Substitutions in a minibinder against a fungal reductase

The target was NADPH-dependent 1-acyldihydroxyacetone phosphate reductase from Agaricomycetes incertae sedis.

Target sequence, possibly a single domain: MVTSPKVVLITGCSKGGIGFSLCEEFASQGCKVYATARKLESMEGFAHENIEQLKLDVTSDEDVHEVISTVIEREGRIDVVVNNAGAACMGPLIDISMDDIRRTYETNTFSIIRMAKAIIPYMAARKSGTIVNIGSVVGETPTPWSGVYASTKSAWSSSVRAL

Starting binder sequence: SRNLRARIEAGRLSPDQYYVTIDAEDDDGRRVRITLIAPRPILPEDVTAELDENDNLVVTLDPNAVSPDDIIIINIDIFI

Modelled complex:
Amino acid sequence: MVTSPKVVLITGCSKGGIGFSLCEEFASQGCKVYATARKLESMEGFAHENIEQLKLDVTSDEDVHEVISTVIEREGRIDVVVNNAGAACMGPLIDISMDDIRRTYETNTFSIIRMAKAIIPYMAARKSGTIVNIGSVVGETPTPWSGVYASTKSAWSSSVRAL
Amino acid sequence: SRNLRARIEAGRLSPDQYYVTIDAEDDDGRRVRITLIAPRPILPEDVTAELDENDNLVVTLDPNAVSPDDIIIINIDIFI
């Protein structure tokens, strides 16, 4: 019997990145995917018709609320949120300004908290959900999210893919 | 296709947060760390990590180790 597909919301889905590839993979597994990026034109070329595209600036409280509300209105659920949006700090450390470091932290850390706070009411109401946080490590420093908690579950027990 | 080396550790972050961390590296030096966080104890034997035929790292959590009502947080750290 066919059930409603899992609904997946993914941030940072510009072509050429991990988020774009994750959208293709979730879609190939039969999920309904909402791919998001700051600019819609950066997400051209998806091969699957079950990928919808939305504009999202993860540093904006209003954008996060609006996108999540839109997906909930359309689908009635969000089963998985993948926080992949991030700003890279590029270049030798001595050339990176403190403002660039702050912006990177705001994009990579605060946006994940902002997303979690926006989605938790819906996942808790359904008693179901999975939050996936994608990070990159320089010097083996883990991401700061081990303390973020949401109160429902993942049915996605079969795989996590690294590209 | 290629050998996978993985270290799997488990622990507790708080009274309601338990984790398993998989630190995996293949023969090409691709390395990833995956941390599963659950509201109930999960153990290294509840988790497997394998490369599939397309060289994707597949991490499986035994569905009996968790409840459908649990919220699972997955942190994925990709080493560059």

All structures and effects on binding described here were computed predictions, and none was measured.

The first variant combined Leu61→His in binder strand 5 with Pro63→Ser in a loop. Neither original residue had a lasting contact with the target. When introduced, the pair impaired predicted binding, and the starting design remained the parent sequence, the best so far and the basis for further substitutions. The variant could not be placed reliably on the target, and the contacts offered no explanation.

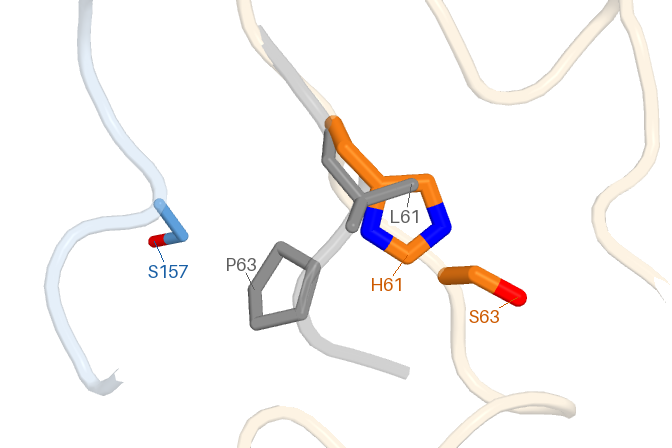
Leu61→His and Pro63→Ser are overlaid on the parent pose with target Ser157, with old side chains gray, new ones orange and target residues blue. These views use one predicted model apiece and draw its polar contacts as dashes; the text follows the consensus of the predictions, so the two can differ.

Arg33→Tyr, Asn75→Met, Ile76→Asn and Ile80→Asn came together. In binder strand 6, Asn75 had hydrogen-bonded to target Asn133, while Ile76 had paired its backbone with target Asn133 and Gly135 and rested against Ile134. Binder Ile80 had touched target Ser136, and Arg33 had no regular partner. As a result of these substitutions, predicted affinity decreased sharply. No dependable complex emerged, perhaps because a hydrogen bond and nonpolar packing were disturbed at once.

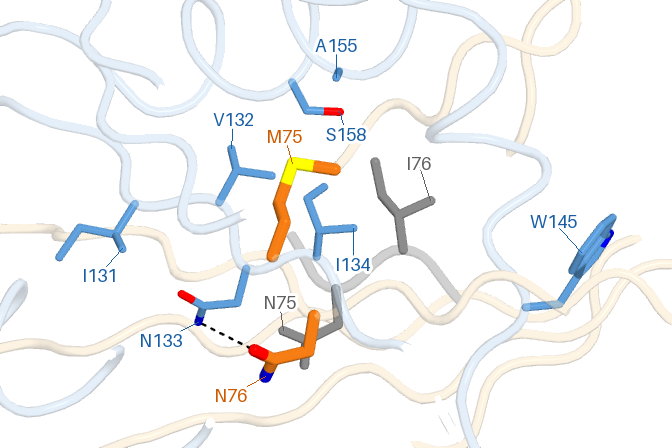
Asn75→Met and Ile76→Asn are shown with target residues including Asn133 and Ile134.

Asn75→Met alone replaced the amide beside target Asn133 with a nonpolar side chain. Computed affinity, with the parent sequence as reference, decreased. The binding mode became uncertain, plausibly because methionine could not reproduce the amide's hydrogen bonding.

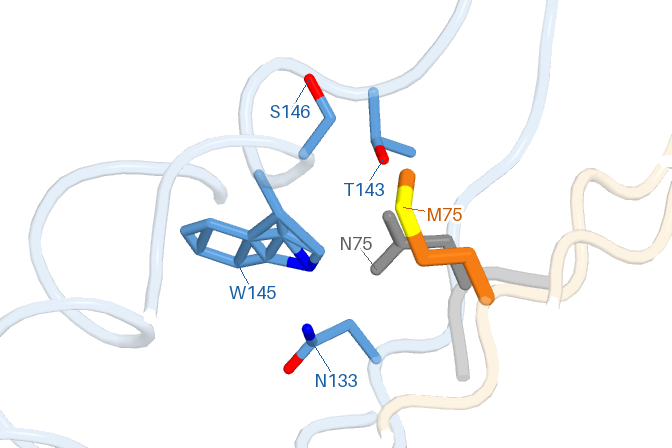
Asn75→Met is overlaid on the parent pose with target Asn133, Thr143, Trp145 and Ser146.

Asn75→Ile changed the same partner of target Asn133, alongside Arg31→Thr at a noncontacting position in strand 3. Against the parent sequence, the pair was predicted to make a poorer binder. No reliable placement was found. As with methionine, the result suggested that position 75 needed a polar group.

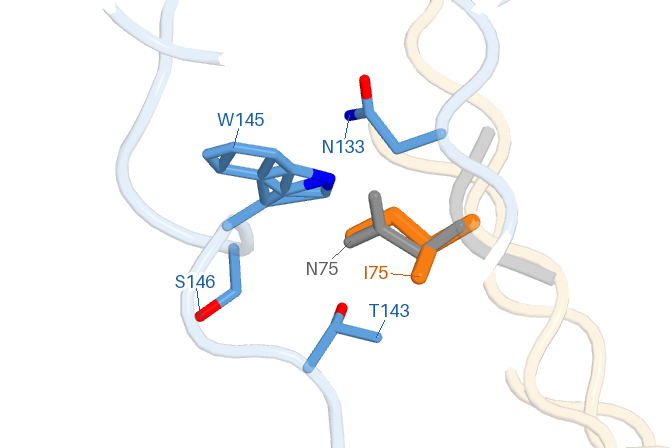
Asn75→Ile is overlaid on the parent pose with target Asn133, Thr143, Trp145 and Ser146.

Asp77→Leu replaced a strand 6 carboxylate that had only grazed target Gly135 and Val137. When introduced, it improved predicted binding, and the variant became the parent sequence. The leucine lay against target Gly135, Ser136 and Val137, although binder Asn56 lost contact with target Arg161. A nonpolar side chain probably suited this uncharged patch better than aspartate, which is costly to strip of water.

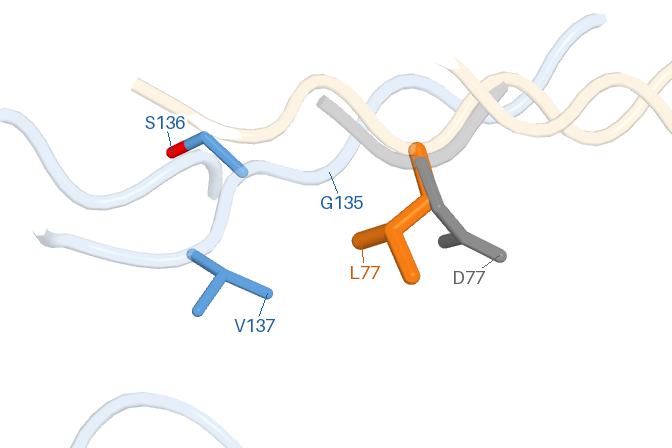
Asp77→Leu is shown in the new pose with target Gly135, Ser136 and Val137.

Ile71→Glu altered a binder loop residue that had nestled against target Met123, Ala124 and Ser128. As a result, modelled affinity fell steeply. The complex was no longer well defined, possibly because a charge had entered a largely nonpolar contact.

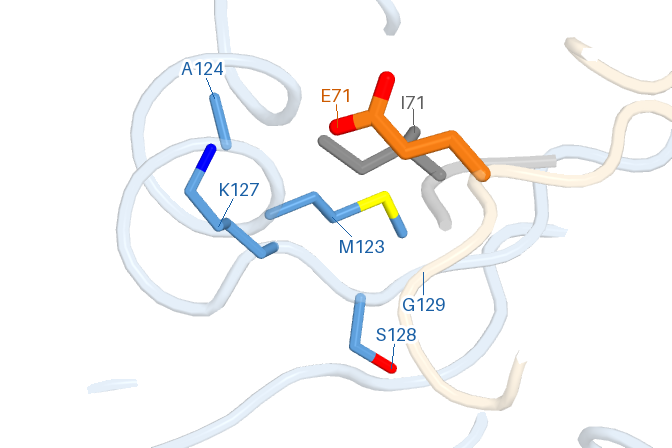
Ile71→Glu is shown with target residues including Met123, Ala124 and Ser128.

Thr48→Ile, at a noncontacting position in strand 4, accompanied Pro68→Trp, in a loop where proline had brushed target Lys127 and Ser128. Predicted affinity increased relative to the parent sequence, and both substitutions were carried forward. The binder shifted, setting Trp68 against target Ser159 and Val160, while Ile48 found no partner. Binder Ile71 exchanged its packing with target Met123 and Ser128 for a backbone hydrogen bond to Thr130, and binder Ile72 lost a backbone bond to target Gly129. The broad indole ring was a plausible source of the gain, though this variant did not separate the substitutions.

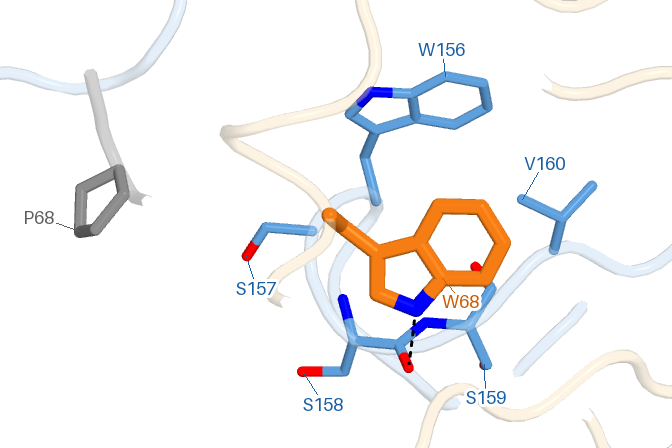
Pro68→Trp is shown in the new pose with target Trp156 through Val160.

Arg30→Asn, Trp68→Pro, Ile72→Pro and Ile74→Thr were combined. Binder Arg30 had contacted target Trp145, and Trp68 the target's Ser159 and Val160. Both isoleucines had made backbone bonds to target Ile131, with Ile74 also bonding to target Asn133 and touching Thr130 and Val132. Against the parent sequence, the variant was predicted to be a much poorer binder. It docked differently, with Pro72 against target Phe26 and Cys31 and the other new residues disengaged. Proline lacks a backbone amide hydrogen and may have helped break the strand pairing.

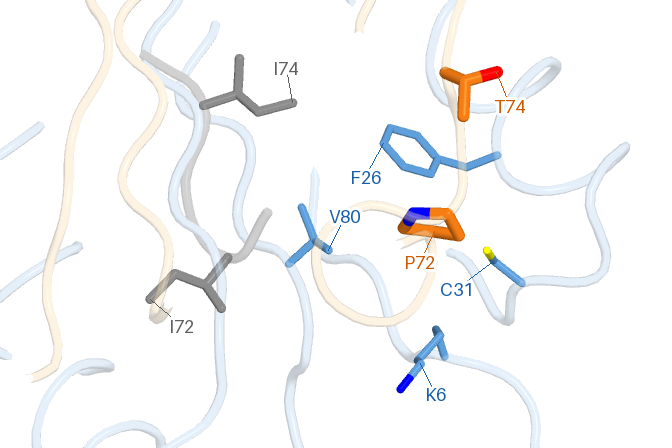
Ile72→Pro and Ile74→Thr are shown in the new pose with target Lys6, Phe26, Cys31 and Val80.

Another variant carried Asp28→Tyr, Asp55→Pro, Leu57→Ile and Ile78→Phe. Binder loop residue Asp28 had skimmed target Pro142 and Thr143, and Ile78 had formed backbone bonds with target Gly135 and Val137. The other two, in strand 5, had no persistent contacts. When introduced, the set severely impaired predicted binding and left no trustworthy placement. Either proline within a strand or added bulk at position 78 could have contributed.

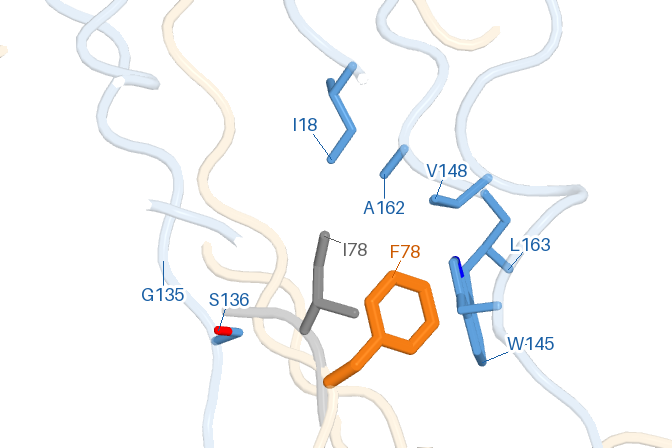
Ile78→Phe is overlaid on the parent pose with target residues including Ile18, Gly135 and Ser136.

Ile34→Phe, at a noncontacting strand 3 position, was joined by Ile76→Glu, Leu77→Ala and Ile80→Asp. Binder Ile76 had paired with target Asn133 and Gly135, and Leu77 had covered target Gly135 through Val137. The terminal Ile80 had touched target Ser136 and made backbone bonds to Val137, Gly139 and Glu140. As a result of the substitutions, expected affinity dropped greatly. No clear binding mode remained, perhaps because carboxylates and a small alanine had replaced much of the nonpolar surface.

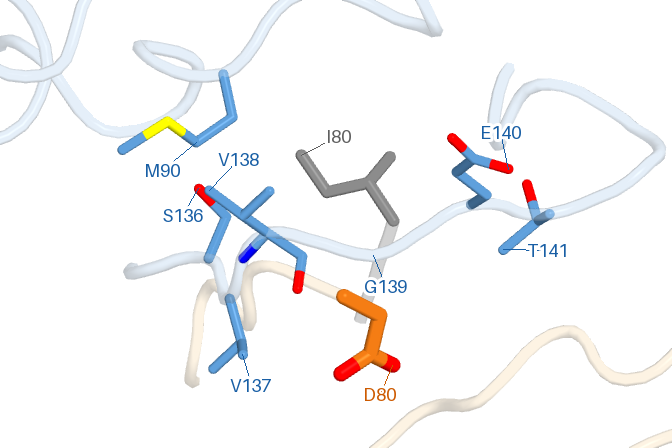
Ile80→Asp is overlaid on the parent pose with target residues including Ser136 through Thr141.

Trp68→Pro alone removed the ring lying against target Ser159 and Val160. Computed affinity, compared with the parent sequence, decreased markedly. The binder shifted, Pro68 made a backbone hydrogen bond to target Ser128, and Ile71 lost its bond to target Thr130. Since binder Ile48 was still present, this supported tryptophan as the main source of the earlier gain.

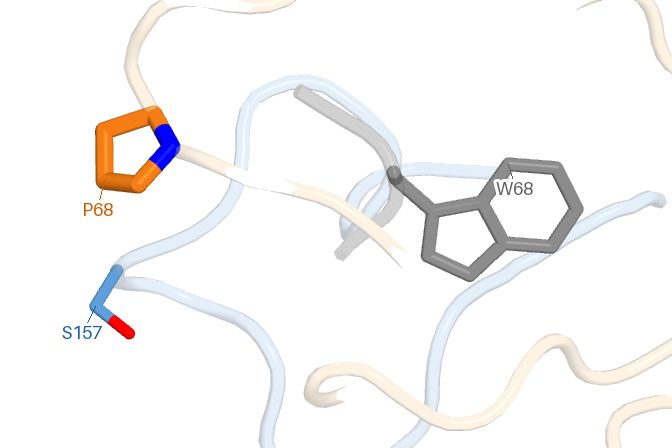
Trp68→Pro is shown in the new pose with target Ser157.

Ile34→Trp, Trp68→Ser, Asn75→Trp and Ile78→Ser were made together. Binder Ile34 had no stable partner, but Trp68 had met target Ser159 and Val160, Asn75 target Asn133, and Ile78 target Gly135 and Val137. Against the parent sequence, the variant was predicted to bind far more poorly. Its position was unresolved. Replacing either Trp68 or Asn75 had already been unfavorable alone, so both losses probably mattered.

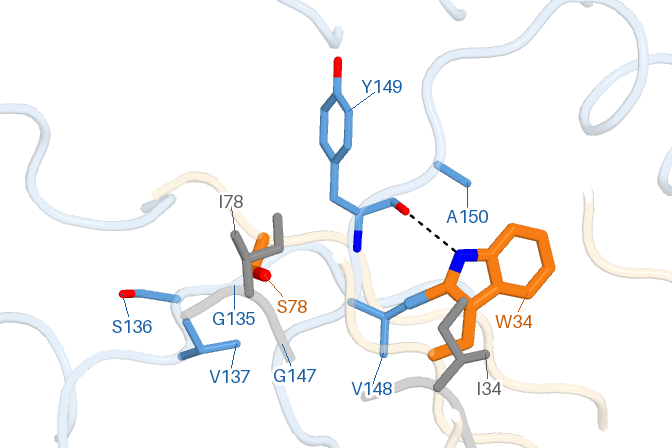
Ile78→Ser and Ile34→Trp are shown with target Gly135 through Val137 and Gly147 through Ala150.

Val32→Trp, Leu51→Met, Leu57→Glu and Ile74→Leu each altered a different binder strand. Val32 had touched target Trp145, Ile74 had engaged target Thr130 through Asn133, and neither original leucine had a lasting contact. When introduced, the set impaired modelled binding. In a different docking arrangement, Trp32 had no steady partner, while Leu74 kept the backbone bonds and the contact with target Val132 but not Thr130. The lost packing may have contributed, though no substitution was isolated.

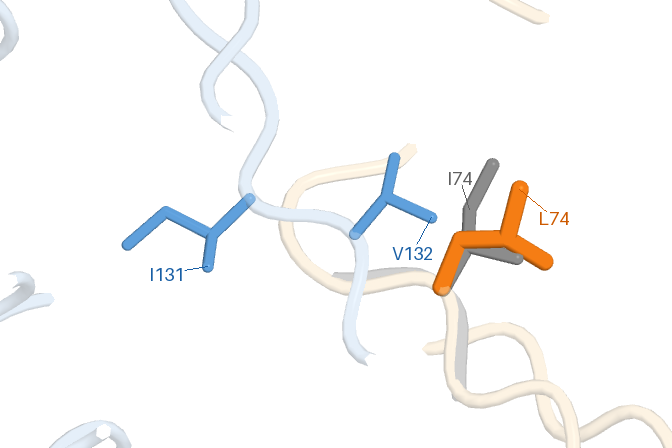
Ile74→Leu is shown in the new pose with target Ile131 and Val132.

Ala6→Val and Asn64→Asp, at noncontacting strand 1 and loop positions, accompanied Arg30→Asn and Ile74→Thr. Binder Arg30 had leaned on target Trp145, and Ile74 on target Thr130 and Val132. As a result of these changes, predicted affinity decreased sharply, and no credible complex was obtained. Threonine retains isoleucine's branching but offers less nonpolar surface, which may have been part of the cause.

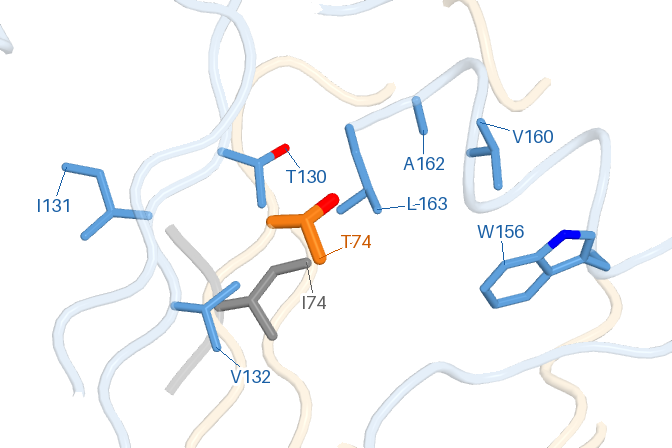
Ile74→Thr is shown with target residues including Thr130, Ile131 and Val132.

Arg31→Trp, Asn56→Met, Leu57→Trp and Leu77→Asn followed. Binder Arg31 had lightly touched target Trp145, and Asn56 target Gly147 and Ser151. Binder Leu57 had no partner, whereas Leu77 had covered target Gly135 through Val137. Expected affinity, with the parent sequence as reference, fell greatly. The variant could not be docked with confidence. Returning a polar group to position 77 was a likely contributor.

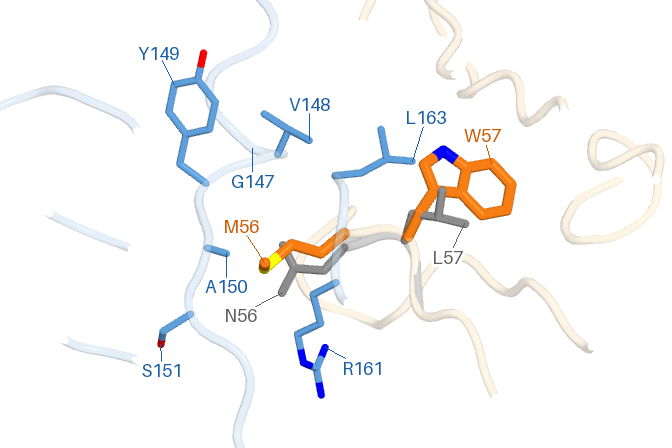
Asn56→Met and Leu57→Trp are overlaid on the parent pose with target residues including Gly147 through Ser151.

Asp26→Trp and Leu43→Glu, at noncontacting strand 2 and loop positions, came with Asn56→Arg and Ile80→Gln. Binder Asn56 had grazed target Gly147 and Ser151, while Ile80 had touched target Ser136 and bonded to Val137, Gly139 and Glu140. Against the parent sequence, the variant was predicted to be a better binder, and all four substitutions were retained. The binder shifted, Gln80 kept only the backbone bond to target Val137, and binder Arg30 left target Trp145. The other new residues made no lasting contacts, so the contacts did not explain the gain.

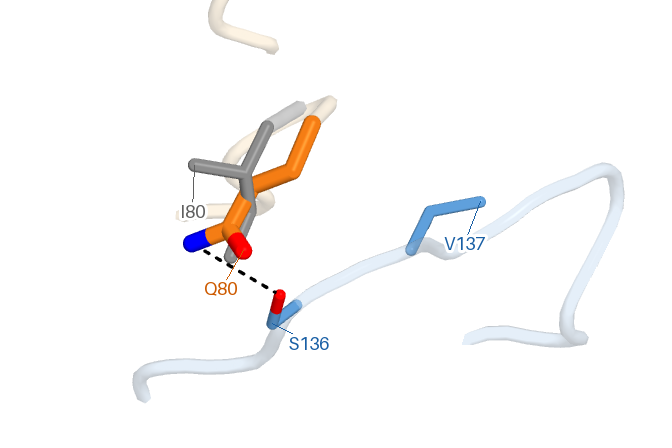
Ile80→Gln is shown in the new pose with target Ser136 and Val137.

Leu13→Met and Gln17→Asn, at noncontacting positions in strands 1 and 2, were combined with Ile71→Tyr and Ile78→Trp. Through their backbones, binder Ile71 had bonded to target Thr130, and Ile78 to target Gly135 and Val137. When introduced, the set strongly impaired predicted binding. The binder moved, leaving Tyr71 in faint contact with target Ile120 and Gly129, while Trp78 kept its backbone bonds and touched target Ser136. The larger rings may have displaced the binder at the expense of the bond to target Thr130.

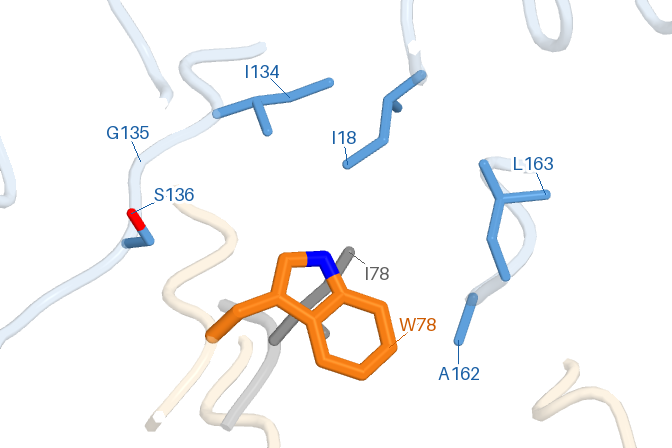
Ile78→Trp is shown with target residues including Ile18, Ile134, Gly135 and Ser136.

Ile74→Gln changed only the residue that had rested on target Thr130 and Val132 and paired with Ile131 and Asn133. As a result, computed affinity decreased steeply, and no reliable binding mode remained. Glutamine can make the same backbone bonds, so the loss pointed to a need for nonpolar packing, perhaps aided by isoleucine's preference for strands.

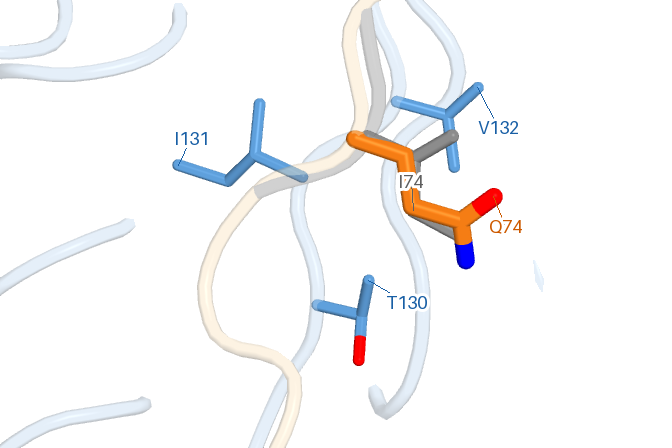
Ile74→Gln is overlaid on the parent pose with target Thr130, Ile131 and Val132.

The best design overall carried Asp26→Trp, Leu43→Glu, Thr48→Ile, Asn56→Arg, Pro68→Trp, Asp77→Leu and Ile80→Gln. It was predicted to bind far better than the starting design, and its interface was modelled with confidence.

Final binder sequence: SRNLRARIEAGRLSPDQYYVTIDAEWDDGRRVRITLIAPRPIEPEDVIAELDENDRLVVTLDPNAVSWDDIIIINILIFQ

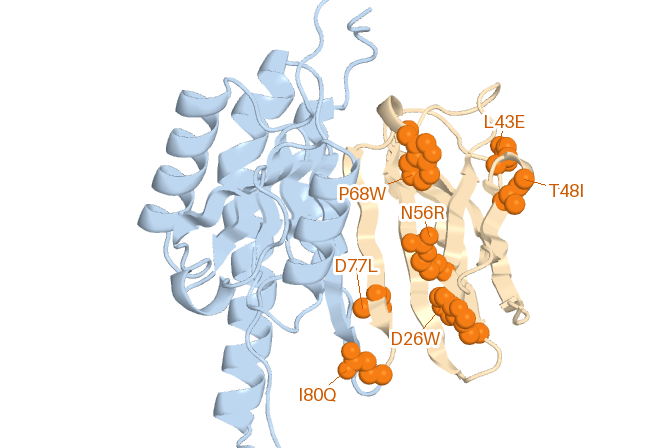
The whole final complex is shown with the target pale blue, the binder pale orange and side chains that differ from the start as orange spheres.

For this target, the predictions favored a binder whose residues 71 to 80 ran along target Thr130 through Val137, with backbone hydrogen bonds from positions 71, 72, 74, 76, 78 and 80. Single substitutions supported nonpolar isoleucine at 71 and 74, a hydrogen-bonding asparagine at 75, leucine over aspartate at 77, and tryptophan over proline at 68, although Trp68 was not among the final model's steady contacts. Binder Phe79 lay against target Val137 but was never varied, and position 80 accepted glutamine. The predictions disfavored glutamate at 71, polar side chains at 74 and 77, and nonpolar ones at 75. They also argued against proline at 72, polar residues at 76, and aromatic residues or serine at 78, though less firmly, because those appeared only alongside other substitutions.